Designing an antibody Fv against a Niastella helix-turn-helix protein

The chemical problem at this site is that small hydrophobic side chains sit among glutamates, an aspartate, lysines and exposed loop backbone. A binder has to cover the nonpolar surface while leaving the polar groups either paired or in water.

The target is a helix-turn-helix domain protein from Niastella, possibly just one domain of it: MDSQKYTQLLEQFGKRFKQVRKEKGKTQLDIEVATGINNGDISRIENGKTNIEFITIAKLAEVLDVEMVELFHFETSISKKEKGSVQVNRTAKKKE

The starting Fv: VH: QVQLVQSGAEVKKPGSSVKVSCKASGGRFSSRGISWVRQAPGQGLEWMGGILLIADRANYAQKFQGRVTITADESTSTAYMELSSLRSEDTAVYYCARLIRYTRGRDGIWGQGTMVTVSS VL: DIQMTQSPSTLSASVGDRVTITCRASRDIRNDLAWYQQKPGKAPKLLIYLASRLQSGVPSRFSGSGSGTEFTLTISSLQPDDFATYYCQQNFNFPGITFGGGTKVEIK

Every structure and outcome here is a computer prediction, with nothing measured. H: and L: mark the binder's heavy and light chains, numbered sequentially along each, and residues without a prefix belong to the target.

At the outset, CDR-H2 lies against Val33 to Gly36 and the helix carrying Glu62. CDR-H3 meets Asp65, while CDR-L3 spans Lys24 to Lys26, Ala34, Val63 and Asp65. Each step is compared with the current lead, initially this design.

We begin with H:Tyr102Asn in CDR-H3, where the tyrosine rests on Asp65 and Val66. Predicted binding improves, and this becomes the current lead. The asparagine only grazes Asp65, so the likely benefit is having a small polar group beside the carboxylate instead of a bulky ring.

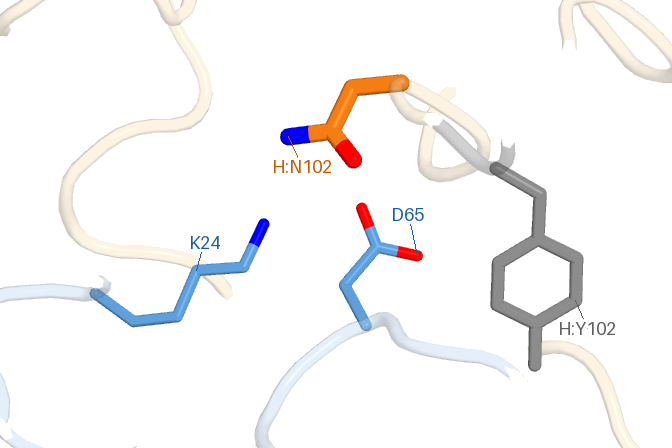
H:Tyr102Asn near Lys24 and Asp65, with the old side chain in gray, the new one in orange and target residues in blue. Dashes in these pictures mark polar contacts in a single prediction; the discussion ignores those that don't recur across predictions.

H:Gly33Leu replaces a CDR-H1 glycine with no stable target contact. The variant's computed affinity falls relative to the current lead. The leucine finds no partner either. H:Arg101 gains a hydrogen bond to the Glu62 backbone while L:Phe94 leaves Val63, suggesting that the added bulk shifts neighboring loops.

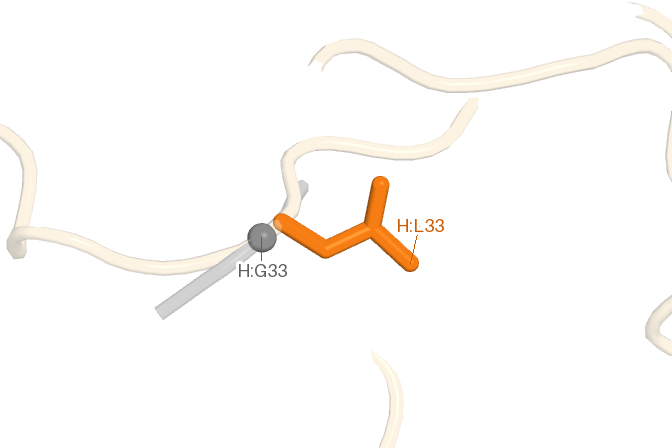
H:Gly33Leu, with no target residue close enough to draw.

L:Asn93Ser changes a CDR-L3 residue that just brushes Lys26. The prediction is affinity-neutral, so it is not adopted here. Serine brushes Lys26 too, while H:Asn102 gains a backbone hydrogen bond with Asp65 and L:Phe94 loses Val63. Either small polar residue seems acceptable.

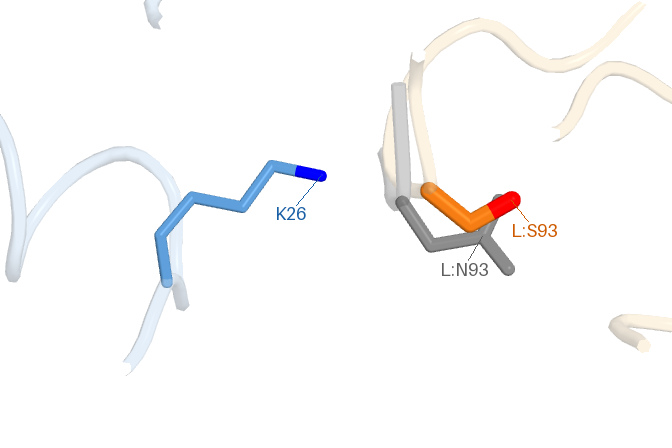
L:Asn93Ser beside Lys26.

H:Arg57Glu reverses the charge of a CDR-H2 residue that hydrogen-bonds to the Val33 backbone and lies along Ala34 and Thr35. Introduce it and you get a steep decline in predicted binding, with no reliable pose. Glutamate cannot donate to a backbone carbonyl, and nearby Glu32 probably repels it.

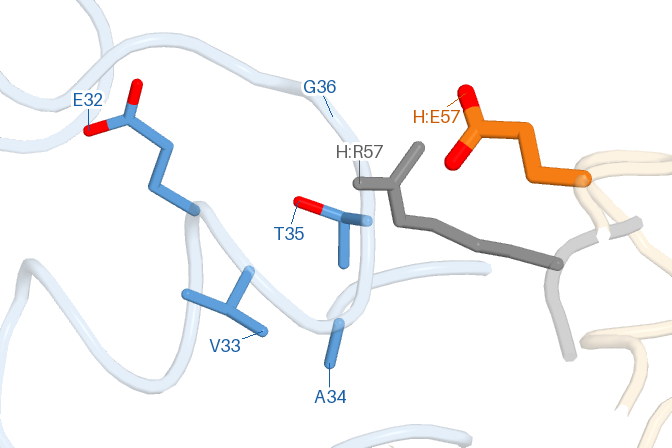
H:Arg57Glu beside Glu32 to Gly36.

Next come H:Gly33Ser, L:Arg53Gly and L:Pro95Ala together. Of the old residues, only the proline has a steady contact, against Ala34. The predicted call is greatly reduced binding, and the complex has no dependable arrangement. Losing the proline ring could loosen CDR-L3, but the substitutions cannot be separated.

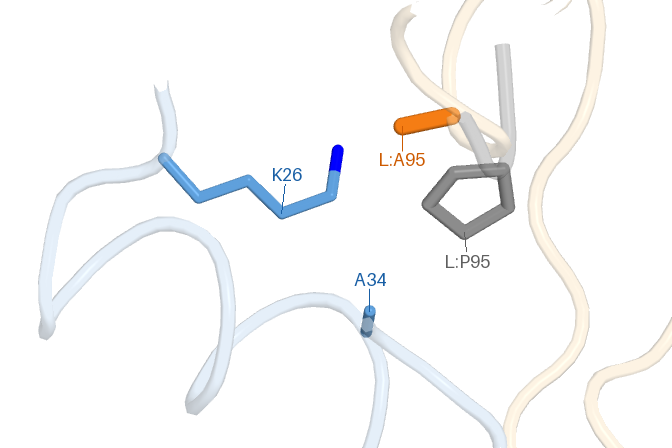
L:Pro95Ala laid onto the earlier pose, near Lys26 and Ala34.

L:Pro95Leu changes that proline on Ala34 alone. As modeled, it appears to impair binding. Leucine reaches both Val33 and Ala34, and H:Asn102 gains a backbone bond with Asp65. However, H:Leu52 loses Ala34, H:Ala55 loses Thr35, and L:Phe94 loses its backbone bond with Lys26. Proline's compact, rigid shape probably lets these neighbors settle.

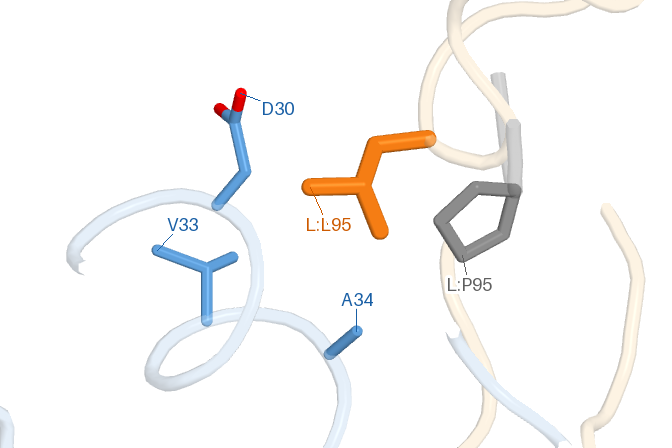
L:Pro95Leu near Asp30, Val33 and Ala34.

The next step combines H:Arg101Gly, L:Arg30Lys and L:Asn93Ser. In the current lead, H:Arg101 forms a salt bridge with Asp65, L:Arg30 skims Lys22, Glu23 and Gly25, and L:Asn93 skims Lys26. Binding is predicted to improve, and all three are carried forward. The new residues only graze Asp65, Glu23 and Lys26, respectively, so the contacts do not explain the gain. The serine was neutral alone, which points toward the other substitutions or the combination. Glycine may free CDR-H3 to fit better.

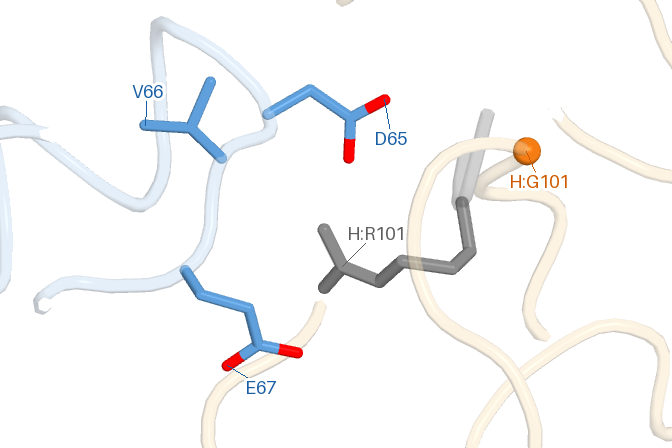
H:Arg101Gly near Asp65, Val66 and Glu67.

H:Arg32Tyr, H:Arg57Lys and L:Ser93His also come as a group. H:Arg32 has a salt bridge with Glu67, H:Arg57 bonds to the Val33 backbone and covers Ala34 to Gly36, and L:Ser93 brushes Lys26. Computed affinity drops sharply relative to the current lead. Tyrosine gives up the bridge and just reaches Glu62, lysine keeps the Val33 bond but misses Gly36, and histidine still brushes Lys26. L:Asn91 and L:Phe94 both lose Asp65, and L:Phe94 displaces L:Pro95 on Ala34. The lost bridge and the rearranged CDR-L3 are both plausible causes.

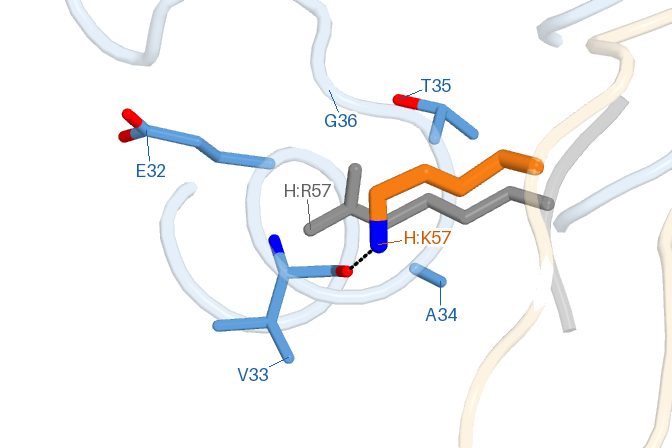
H:Arg57Lys beside Glu32 to Gly36.

Now take H:Leu52Val, H:Ile54Met and H:Thr103Glu. The leucine sits on Ala34, Glu62 and Val63. The isoleucine lies on Ala58, Lys59 and Glu62, bonding to Glu62 through its backbone, and the threonine grazes Glu67. The set is predicted to be strongly affinity-reducing, and no trustworthy pose emerges. Reshaping the hydrophobic pair could spoil the fit, or the new carboxylate could repel Glu67.

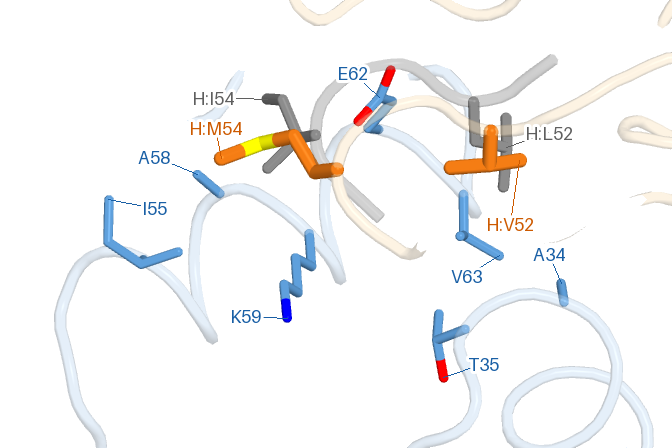
H:Ile54Met and H:Leu52Val against Ala34, Thr35, Ala58, Lys59, Glu62 and Val63.

H:Asn59Leu replaces a CDR-H2 residue in light contact with Val33 and Ala34. Make this change and you get a decline in expected binding. Leucine does settle on Ala34, but L:Pro95 loses that contact and H:Ala55 loses Thr35. The newcomer seems to compete for surface that is already covered.

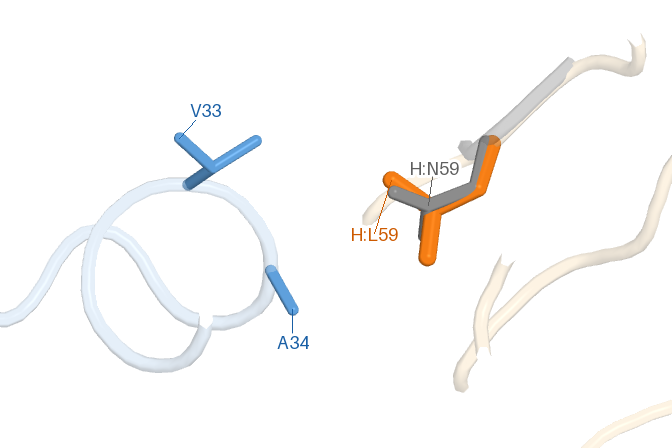
H:Asn59Leu near Val33 and Ala34.

L:Ser93Thr adds a methyl group to the serine brushing Lys26. Here the predicted call is much weaker binding. Threonine brushes Lys26 as before, but L:Phe92 loses its backbone bond with Lys26, and L:Phe94 comes off Val63 and Asp65. Since asparagine and serine both fit, branching at the beta carbon may be what distorts the loop.

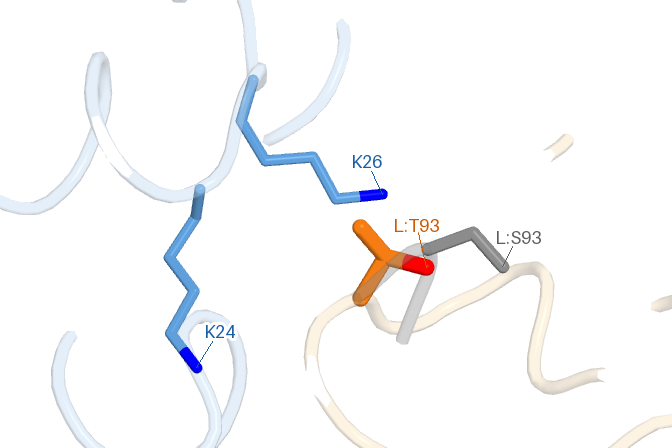
L:Ser93Thr near Lys24 and Lys26.

L:Gly96Ser alters a CDR-L3 glycine with no lasting target contact. In the model it appears to leave binding unaffected, and the current lead stays. Serine makes no steady contact either, and there seems to be room for it.

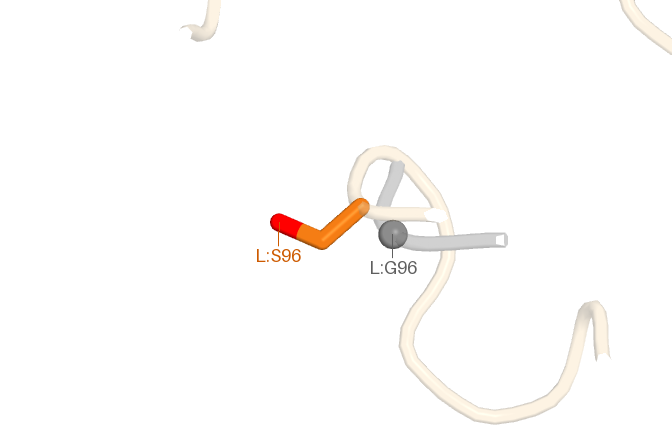
L:Gly96Ser, with no target residue within drawing range.

H:Ile100Lys replaces a CDR-H3 isoleucine that leans on Asp65. Predicted binding improves, making this the current lead. The lysine itself has no steady target contact. Instead, H:Asn102 gains a backbone bond with Asp65 and H:Thr103 settles on Asp65 and Val66, though L:Phe92 loses its backbone bond with Lys26. The loop probably seats better without a hydrophobic group against the carboxylate, and positive charge may help at a distance.

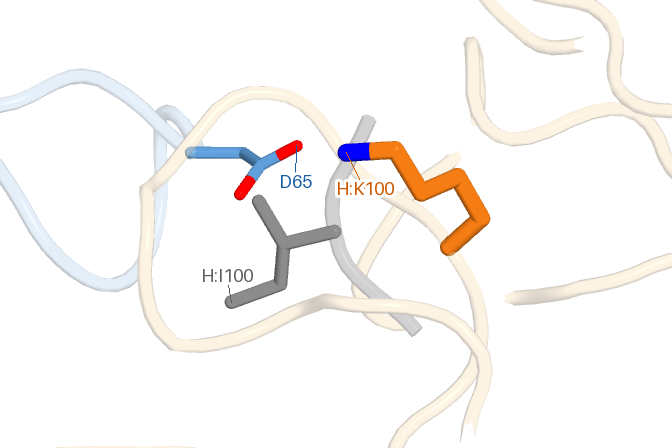
H:Ile100Lys near Asp65.

L:Phe94Ser changes a residue whose ring covers Val63 and Asp65 and whose backbone bonds with Lys26. The variant's computed affinity is far below the current lead's. The backbone bond survives and L:Asp32 gains a salt bridge with Lys24, but the packing is gone. An exposed ion pair apparently cannot make up for the ring.

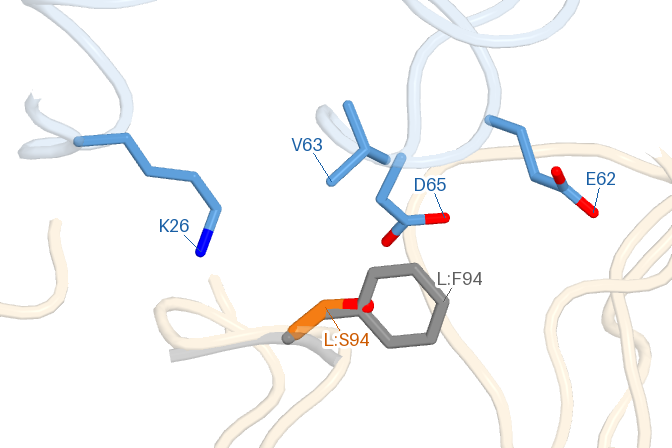
L:Phe94Ser near Lys26, Glu62, Val63 and Asp65.

H:Asn59Asp puts a charge on the asparagine that skims Val33 and Ala34. It is predicted to be strongly affinity-reducing, leaving no credible pose. The shape hardly changes, so the likely cost is a carboxylate beside nonpolar side chains and backbone carbonyls. Taken with the leucine result, this suggests a preference for a neutral polar group.

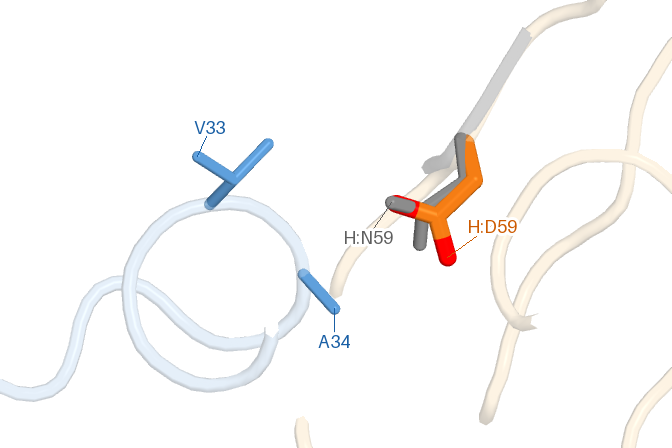
H:Asn59Asp laid onto the earlier pose, near Val33 and Ala34.

L:Lys30His changes a CDR-L1 residue at the fringe of Glu23. Introduce it and you get no real shift in predicted binding, so lysine stays. Histidine is equally peripheral, and H:Asn102 loses its packing on Asp65 without evident cost. A full positive charge seems unnecessary here.

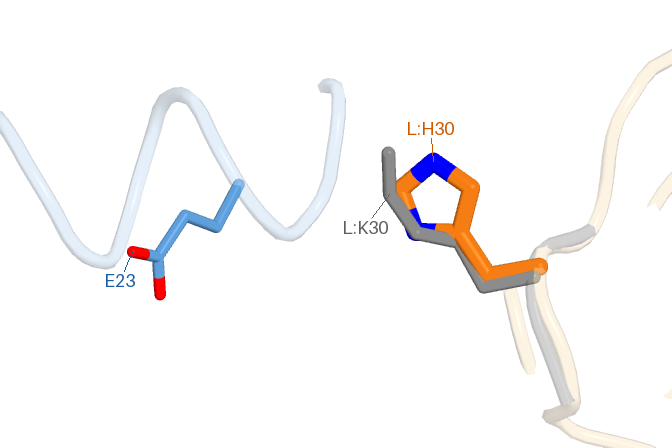
L:Lys30His near Glu23.

H:Leu52Tyr, H:Arg57Thr and L:Pro95Ile together replace residues that all touch Ala34. The leucine also meets Glu62 and Val63, the arginine Val33, Thr35 and Gly36, and the proline Val63. The predicted call is reduced binding. Tyrosine keeps Glu62 and Val63 but loses Ala34. Threonine bonds to the Ala34 backbone instead of Val33 and misses Gly36, while isoleucine only grazes Val33. L:Phe92 regains its Lys26 bond, but H:Ala55 loses Thr35, H:Arg104 loses Glu67 and H:Arg106 loses its packing on Asp65. Poorer coverage of Ala34 may unsettle the interface, though no single substitution can be blamed.

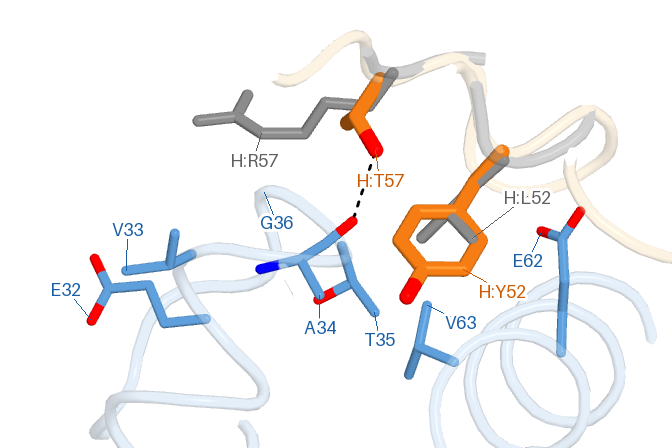
H:Arg57Thr and H:Leu52Tyr against Glu32 to Gly36, Glu62 and Val63.

The best design overall carries H:Ile100Lys, H:Arg101Gly, H:Tyr102Asn, L:Arg30Lys and L:Asn93Ser. It is predicted to bind far better than the start, with a confidently modeled interface: VH: QVQLVQSGAEVKKPGSSVKVSCKASGGRFSSRGISWVRQAPGQGLEWMGGILLIADRANYAQKFQGRVTITADESTSTAYMELSSLRSEDTAVYYCARLKGNTRGRDGIWGQGTMVTVSS VL: DIQMTQSPSTLSASVGDRVTITCRASRDIKNDLAWYQQKPGKAPKLLIYLASRLQSGVPSRFSGSGSGTEFTLTISSLQPDDFATYYCQQNFSFPGITFGGGTKVEIK

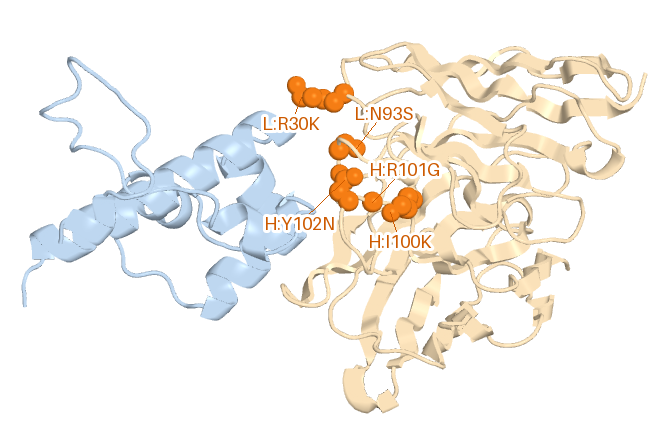
The final complex, with the target in pale blue, the binder in pale orange and side chains that differ from the start as orange spheres.

The predictions favor closely fitted hydrophobic residues over Ala34, Val63 and the adjoining helix face: H:Leu52, H:Ile54, the ring of L:Phe94 and the compact L:Pro95. The backbone of H:Leu53 to H:Ala55 holds Glu62, and H:Arg57 supplies a long hydrogen-bond donor for the Val33 backbone. The support for H:Leu52 and H:Ile54 comes only from contacts and combined substitutions.

Around Asp65 to Glu67, they favor small polar residues backed by positive charge. H:Asn102 and L:Asn91 hydrogen-bond to Asp65, H:Thr103 lies along that stretch, and the H:Arg104 backbone bonds with Glu67. H:Arg106 and H:Arg32 form salt bridges with Asp65 and Glu67, respectively.

They argue against acids at H:57 or H:59, leucine at H:33, H:59 or L:95, threonine at L:93, and losing the ring at L:94. Above all, they favor keeping the existing packing intact, since a new contact that displaces its neighbors tends to cost more than it brings.